# Side-chain changes in a nanobody against a GYD family protein

Target, a GYD family protein: MKYICLMKFRKKPTREMISQNLEWIEKDKKMGVKIDAIYWTLGRYDAVVIFDAPDEKTAMRMGLERAENLSAETMVAIPAEEARRLVE

Starting nanobody (VHH), the binder: QVQLVESGGGLVQAGGSLRLACIASGRTSSTDIMAWFRQAPGKEREFVAAIWVVDDPTYYGESVKGRFTISRDNAKNTVYLQMNRLKPEDTAVYFCAAVSLGPGGGITLLDDAFWGQGTQVTVSS

In silico complex, binder last:
């Protein structure tokens, strides 16, 4: 299942938070998360992350683990061709 | 480009110690974090330890906390991993990584990090 996450830093991340994310990235891969792309963005949000996860609970866990540091708006997404087939 | 060469691996008995070294060369000025990861056969890569190149704060994975110590010699562009009280489950290829942060100290992709070729550590029971 594809997800798109809009991220905004709540505060300047500490070195501890950044270092802990190195460990979480490896754990996320173990749970079946695959990051397709990260973009640093101008405007309201700081980054956009596009990723696959096996289910919504895994996608939610990623946000909850980082909630002290990040405001995350995570959306379920499907490819445009797949979405078009839903209304055929 | 950053090049990383690991050394110090080998065979050691359970309860023993080893000291790994990672020598960095090339364009090291953009590196924010030096880290150690490990991968056992048939398993996913696991975070071991990290050290920041400014003021040397450290962070450890739970499985090694209290047994392993990461340190740096800034003059030699070298990062060390002192591994004490080694266990058979510490057997793995150990990789050194040089990590640069995105703008504002944000999200990192380990696929963008520079990696060494790895050094084998084998702990016999």
């Amino acid at each position: 299942m594809k997800y798109i996450c809009l991220m905004k830093f709540r505060k300047k991340p500490t070195r501890e938070m950044i270092s802990q994310n190195l460990e979480w990235i490896e754990k996320d891969k173990k749970m079946g998360v695959k990051i397709d792309a990260i973009y640093w963005t101008l405007g309201r949000y700081d980054a956009v992350v596009i990723f696959d996860a096996p289910d919504e609970k895994t996608a939610m866990r990623m946000g909850l683990e980082r909630a002290e540091n990040l405001s995350a708006e995570t959306m379920v997404a499907i490819p445009a061709e797949e979405a078009r087939r839903l209304v055929e | 480009q950053v090049q990383l060469v690991e050394s110090g691996g080998g065979l050691v008995q359970a309860g023993g110690s080893l000291r790994l070294a990672c020598i960095a060369s090339g364009r090291t000025s953009s590196t924010d974090i030096m880290a150690w990861f490990r991968q056992a056969p048939g398993k996913e890569r696991e975070f071991v330890a990290a050290i920041w190149v400014v003021d040397d704060p450290t962070y450890y994975g739970e499985s090694v906390k209290g047994r392993f110590t990461i340190s740096r010699d800034n003059a030699k562009n070298t990062v060390y991993l002192q591994m004490n009280r080694l266990k058979p489950e510490d057997t793995a290829v150990y990789f050194c990584a040089a990590v640069s942060l995105g703008p504002g100290g944000g999200i990192t992709l380990l696929d963008d990090a520079f990696w060494g070729q790895g050094t084998q550590v084998t702990v016999s029971s």

The site combines a helical face of the target, from Arg15 to Lys30, with strand residues including Met7, Ile35, Ile38 and Trp40. The binder's CDR2 lies by target Arg15 to Glu23, its framework meets Leu22 to Lys30, and CDR3 reaches both helix and strands. Numbering is sequential along each chain and follows no antibody scheme. All structures and binding outcomes here are computational estimates, and none has been measured. Each design is made from and compared with the current lead, initially the starting nanobody.

Design 1. Changing Gly106 to Trp in CDR3 increases predicted affinity. The glycine only grazes target Phe9 and Trp40, whereas the indole rests against Phe9, Pro13 and Asn21. The gain probably comes from covering a largely nonpolar patch that glycine leaves open. This becomes the current lead.

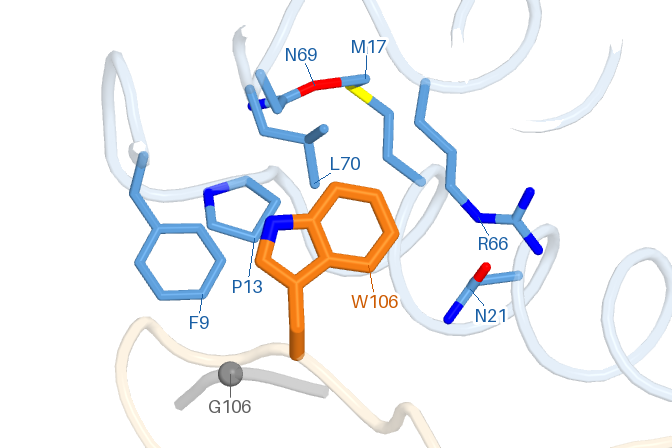
Gly106 to Trp near target Phe9, Pro13 and Asn21, with the old side chain gray, the new one orange and target residues blue. Dashes in these pictures mark polar contacts in a single prediction; the text follows the consensus of the predictions, so the two can differ.

Design 2. With Ile33 changed to Trp in CDR1, predicted affinity decreases sharply. Ile33 sits against target Leu22, a natural aliphatic pairing. The variant cannot be placed reliably on the target, so crowding by the larger ring is only a plausible explanation. Ile33 stays.

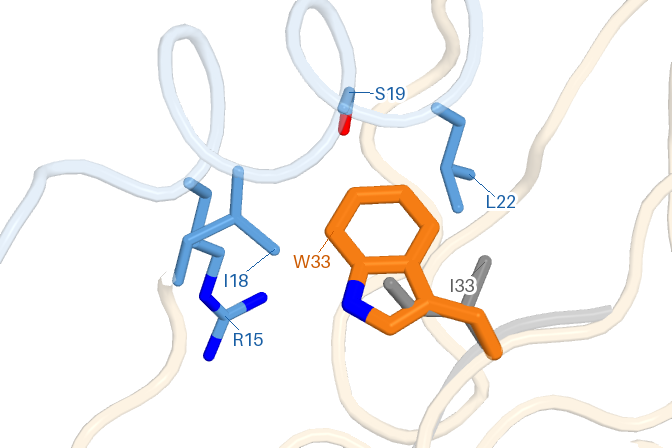
Ile33 to Trp near target Ile18 and Leu22, with the variant laid onto the earlier design's pose.

Design 3. Trp52 to Phe, in CDR2, has a strongly negative predicted effect. Both rings lie against target Arg15 and Ile18, but only tryptophan hydrogen-bonds to Ser19. Phenylalanine is smaller and has no ring NH, which suggests that the position needs the indole's donor, its breadth or both. Trp52 stays.

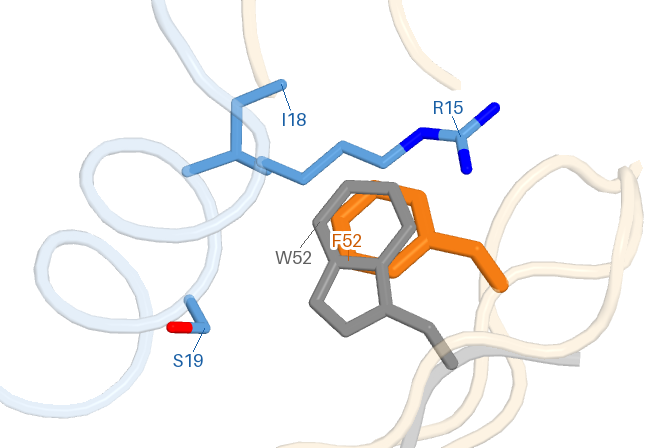
Trp52 to Phe beside target Arg15, Ile18 and Ser19.

Design 4. Pro57 to Asp in CDR2, together with Pro103 to Tyr and Ile107 to Phe in CDR3, decreases predicted affinity. The prolines lie against target Arg15 and Trp40 respectively, and their replacements hardly reach those partners. Ile107 meets target Ile18 and Leu22 and makes a backbone hydrogen bond to Asn21, while Phe107 turns to Met7, Phe9, Ile38, Trp40 and Ala47 on the strands. Binder Asp55 gains a salt bridge to target Arg15 as binder Val54 loses its backbone hydrogen bond there. The cost cannot be assigned to any one change, and none is kept.

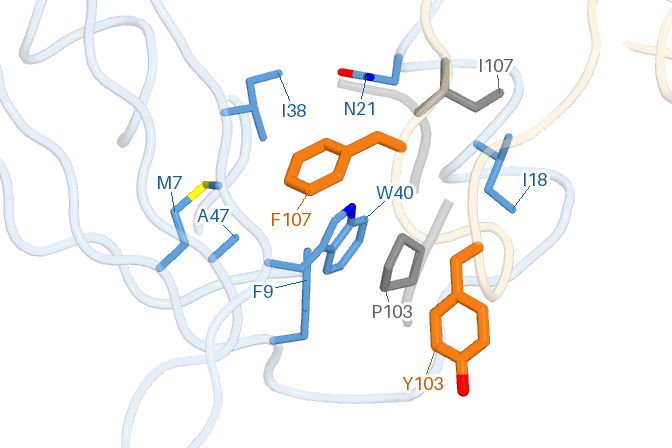
Ile107 to Phe and Pro103 to Tyr, with target Met7, Phe9, Ile18, Ile38 and Trp40.

Design 5. Trp52 to Gly and Val54 to Trp in CDR2, plus Trp106 to Ile in CDR3, bring a large decrease in predicted affinity. No dependable model of the complex emerges. The changes remove the indole at target Arg15, Ile18 and Ser19 and the one at Phe9, Pro13 and Asn21, and add bulk beside Arg15. Designs 1 and 3 make the lost tryptophans likely causes, though their shares are unknown. The current lead stands.

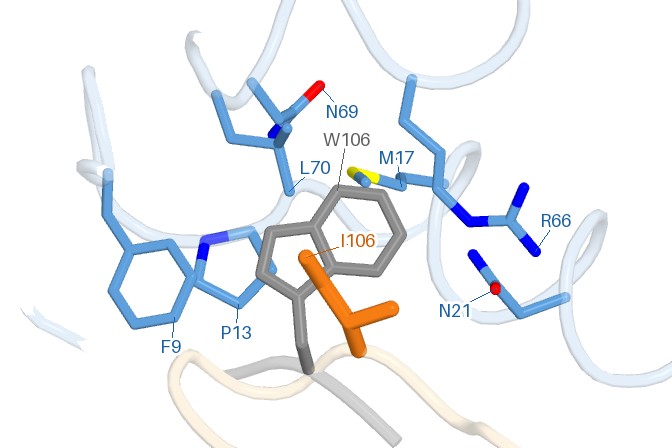
Trp106 to Ile near target Phe9, Pro13 and Asn21.

Design 6. Val54 to Ile, in CDR2, leaves predicted affinity essentially unchanged. Either residue hydrogen-bonds to target Arg15 through its backbone, so the extra methylene appears to add nothing useful. Val54 is retained.

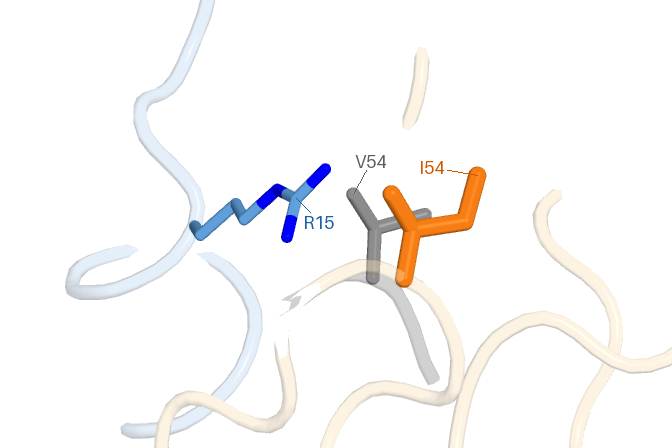
Val54 to Ile beside target Arg15.

Design 7. For Val54 to Tyr, the predicted effect is negative. The backbone hydrogen bond to target Arg15 disappears, and the tyrosine finds no lasting partner. Binder Asp55 again forms a salt bridge with Arg15, apparently without making up the loss. A compact, beta-branched residue may hold this turn in shape better than an aromatic one. Val54 stays.

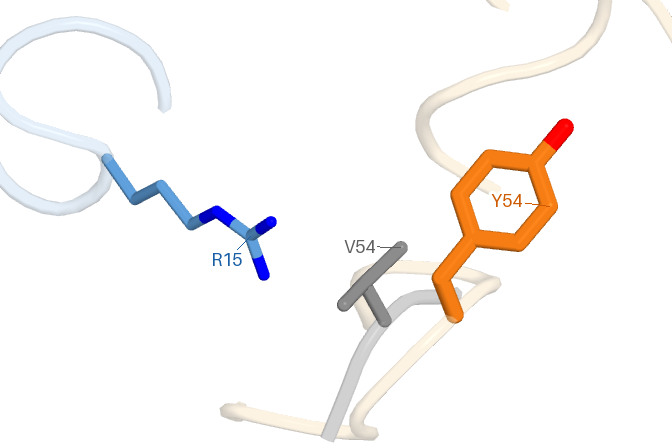
Val54 to Tyr beside target Arg15.

Design 8. Predicted affinity decreases steeply when Asp55 to Tyr in CDR2 is combined with Trp106 to Ile and Leu110 to Ile in CDR3. In the current lead, Asp55 only brushes target Arg15, Trp106 covers Phe9, Pro13 and Asn21, and Leu110 meets Ile25 and Glu26. The variant's placement is too uncertain to compare contacts. It shares Ile106 with design 5, but that change is never tested alone. All three changes are dropped.

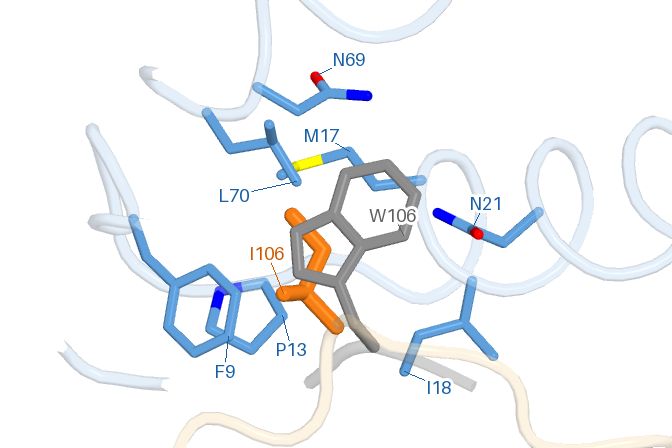
Trp106 to Ile among target Phe9, Pro13, Ile18 and Asn21.

Design 9. Leu110 to Tyr, in CDR3, greatly decreases predicted affinity. Leucine fits against target Ile25 and Glu26, while tyrosine reaches to Lys29, touching it and forming a hydrogen bond. Nearby, binder Leu109 trades target Ile35 and Ile38 for Leu22, and binder Ile107 loses Ile18. The longer side chain seems to displace the loop, and an exposed hydrogen bond is probably poor payment for the lost hydrophobic contacts. Leu110 stays.

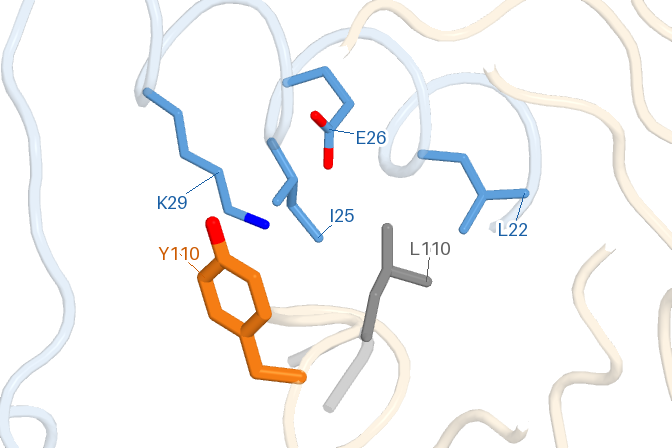
Leu110 to Tyr near target Ile25, Glu26 and Lys29.

Design 10. The predicted effect of Thr108 to Val, in CDR3, is about neutral. Threonine touches target Trp40, and valine keeps that contact and adds Ile38. A methyl in place of a hydroxyl should suit this nonpolar surface, but at the same size it brings no clear benefit. The current lead keeps Thr108.

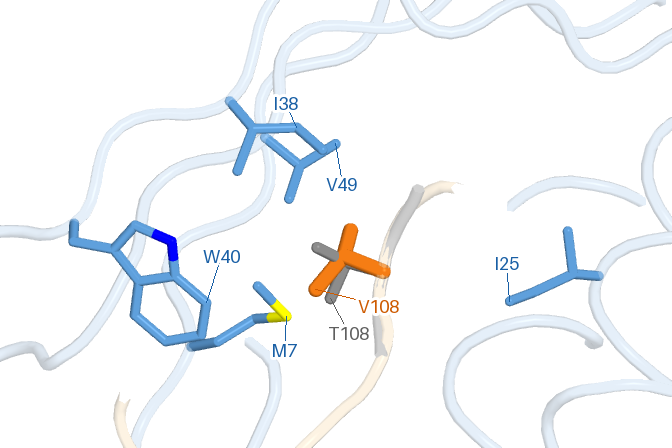
Thr108 to Val beside target Ile38 and Trp40.

Design 11. Changing Tyr59 to Leu, in CDR2, has a large negative predicted effect. The tyrosine lies along target Ser19 and Gln20, and in the starting model it also hydrogen-bonds to Glu23. Leucine offers this polar stretch neither a flat ring nor a hydroxyl. That may explain the result, but the variant has no trustworthy binding geometry to confirm it. Tyr59 stays.

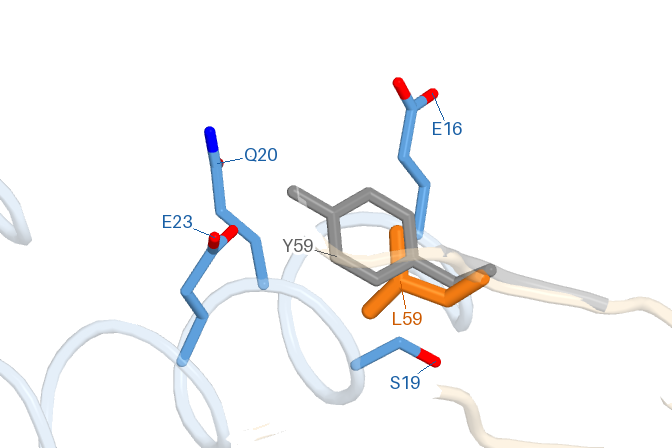
Tyr59 to Leu near target Ser19, Gln20 and Glu23, with the variant laid onto the earlier design's pose.

Design 12. Pro103 to Ile, Trp106 to Leu and Leu109 to Trp, all in CDR3, together decrease predicted affinity. Ile103 still meets target Trp40. Leu106 keeps Phe9 and Pro13, adds Met17, Ile18 and Leu70, and makes a backbone hydrogen bond to Asn21. Trp109 adds target Ile25 to Ile35 and Ile38. However, binder Ile107 moves from target Ile18 and Leu22 to Met7 and Ile38, and binder Glu62 loses a backbone hydrogen bond to Glu23. These shifts may outweigh the new contacts, but no single change can be blamed. None is kept.

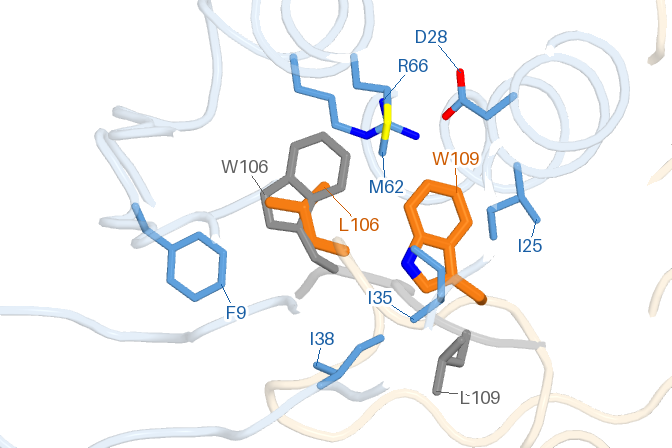
Trp106 to Leu and Leu109 to Trp, with target Phe9, Ile25, Ile35 and Ile38.

Design 13. Thr108 to Pro, in CDR3, decreases predicted affinity. The residue leaves target Trp40 for Ile18, Asn21 and Leu22 on the helix. Binder Ile107 moves the other way, from Ile18 and Leu22 to Ile38, while binder Leu109 loses target Ile35 and binder Leu110 gains Leu22. Proline's restricted backbone probably forces a less favorable loop arrangement. Thr108 stays.

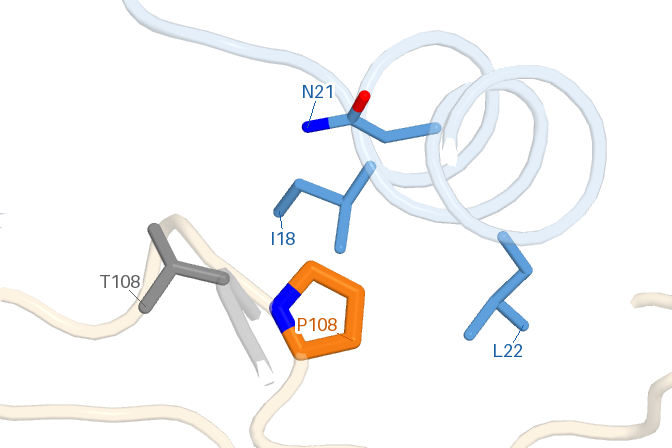
Thr108 to Pro near target Ile18, Asn21 and Leu22, with the old binder laid onto the new pose.

Design 14. The predicted effect is negative for Pro57 to Lys and Tyr59 to His in CDR2, made with Gly104 to Glu in CDR3. Lys57 gives up the proline's contact with target Arg15, perhaps through charge repulsion, while His59 preserves contact with Ser19 and Gln20. Gly104 only skims target Pro13, and Glu104 reaches Trp40. Binder Val54's backbone hydrogen bond to Arg15 again gives way to a salt bridge from binder Asp55, and binder Ile107 leaves target Ile18 and Leu22 for Ile38. The causes cannot be separated, and the current lead stands.

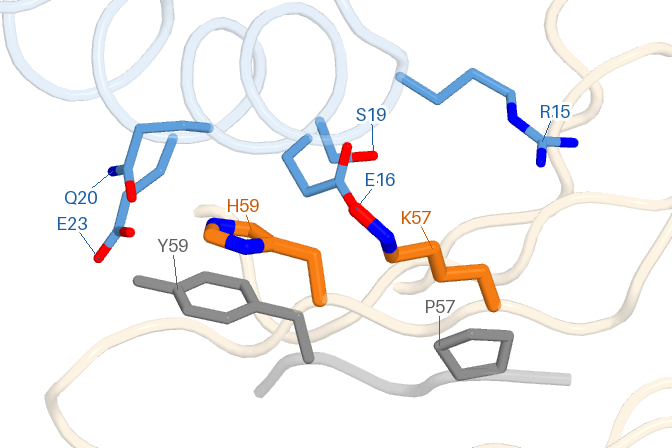
Tyr59 to His and Pro57 to Lys near target Arg15, Ser19 and Gln20.

Design 15. With Pro103 changed to Asn in CDR3, predicted affinity decreases. Proline rests on target Trp40, whereas asparagine makes no persistent contact. Binder Ile107 swaps target Ile18 and Leu22 for Ile38, and binder Leu109 takes its place on the helix while losing Ile35. Proline therefore seems to provide both a nonpolar face and a constraint on the loop, and it stays.

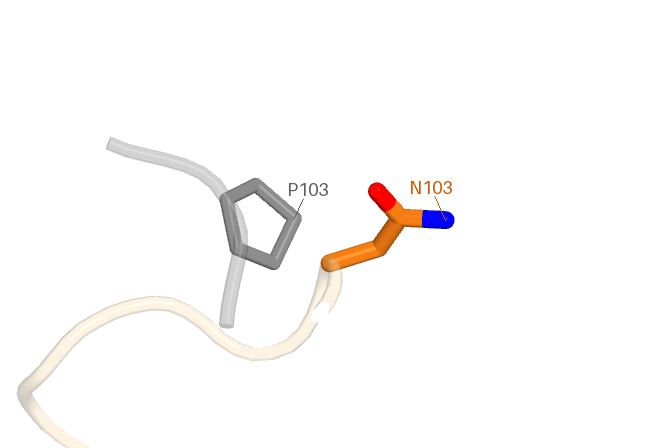
Pro103 to Asn, with the old binder laid onto the new pose and no target residue close enough to draw.

Design 16. Val99 to Ile, Gly104 to Phe and Thr108 to Leu, all in CDR3, together increase predicted affinity. Ile99 reaches target Leu22, where valine has no stable contact. Phe104 lies against target Phe9, Trp40 and Asp46, in place of glycine's glancing contact with Pro13. Leu108 keeps Trp40 and adds Met7 and Ile38. Each plausibly buries more nonpolar surface, although this design cannot divide the credit. It becomes the current lead.

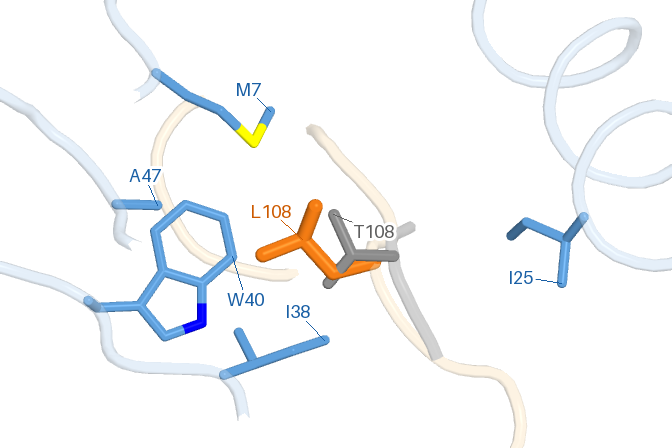
Thr108 to Leu near target Met7, Ile38 and Trp40.

Design 17. Ile107 to Val, in CDR3, has a positive predicted effect. Valine keeps the backbone hydrogen bond to target Asn21 and the contact with Leu22, but no longer touches Ile18. The contacts alone do not explain the gain, though a smaller side chain might ease crowding against the helix. This is now the current lead.

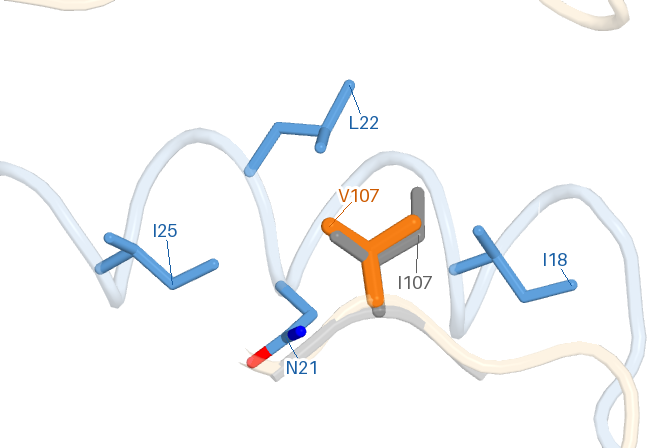
Ile107 to Val beside target Ile18, Asn21 and Leu22.

Design 18. Returning Phe104 to Gly, in CDR3, decreases predicted affinity. The ring's contacts with target Phe9, Trp40 and Asp46 give way to faint ones with Phe9, Lys12 and Pro13. Binder Trp106 also loses target Ile18 and gains Asn69. This reversal isolates a contribution from Phe104, probably through aromatic packing and perhaps by helping to position Trp106. Phe104 stays.

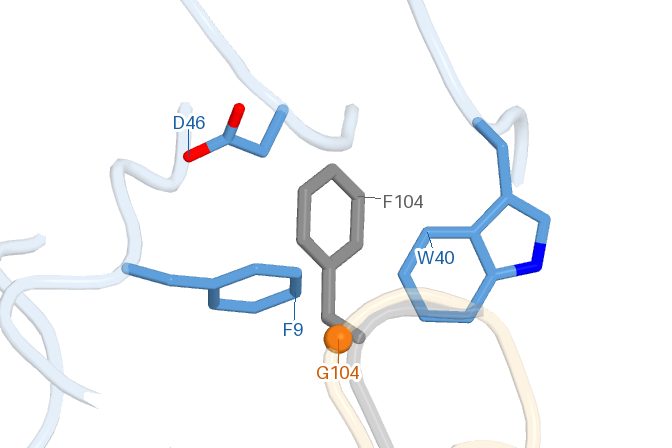
Phe104 to Gly near target Phe9, Trp40 and Asp46.

The best overall is design 17, which carries Val99 to Ile, Gly104 to Phe, Gly106 to Trp, Ile107 to Val and Thr108 to Leu. Its predicted affinity is far above that of the starting nanobody, and its interface is modelled with confidence.

Its sequence: QVQLVESGGGLVQAGGSLRLACIASGRTSSTDIMAWFRQAPGKEREFVAAIWVVDDPTYYGESVKGRFTISRDNAKNTVYLQMNRLKPEDTAVYFCAAISLGPFGWVLLLDDAFWGQGTQVTVSS

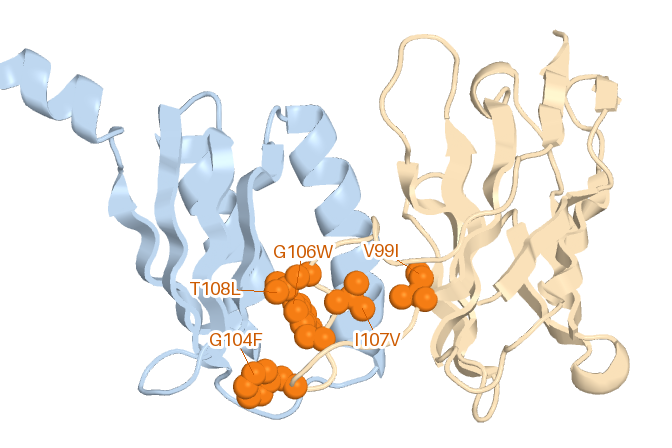
The whole final complex, with the target pale blue, the binder pale orange and side chains that differ from the start as orange spheres.

Against this target, the predictions favor a hydrophobic CDR3 that spans helix and strands. Large aromatics suit binder positions 104 and 106, with Phe104 at target Phe9 and Trp40, and Trp106 between Phe9, Pro13 and the helix. They also favor Pro103 against target Trp40, a small Val107 by Asn21 and Leu22, and Leu110 at Ile25 and Glu26. Binder Ile99, Leu108 and Leu109 complete the nonpolar surface, though their separate contributions are untested.

Along the helix, the predictions favor keeping binder Trp52 for its ring and hydrogen bond to target Ser19, Tyr59 over Ser19, Gln20 and Glu23, and Ile33 against Leu22. Valine or isoleucine at binder position 54 preserves the backbone hydrogen bond to target Arg15. The framework's modelled salt bridges, from Arg45 to target Glu26 and from Glu46 to target Lys30, are not probed by any change.

The predictions disfavor the bulky aromatics tried at binder positions 33, 54 and 110, smaller substitutes for Trp52 or Tyr59, asparagine at 103 and proline at 108. They also give little reason to pursue a new salt bridge or hydrogen bond that comes at the cost of the Arg15 backbone bond or of CDR3's hydrophobic fit.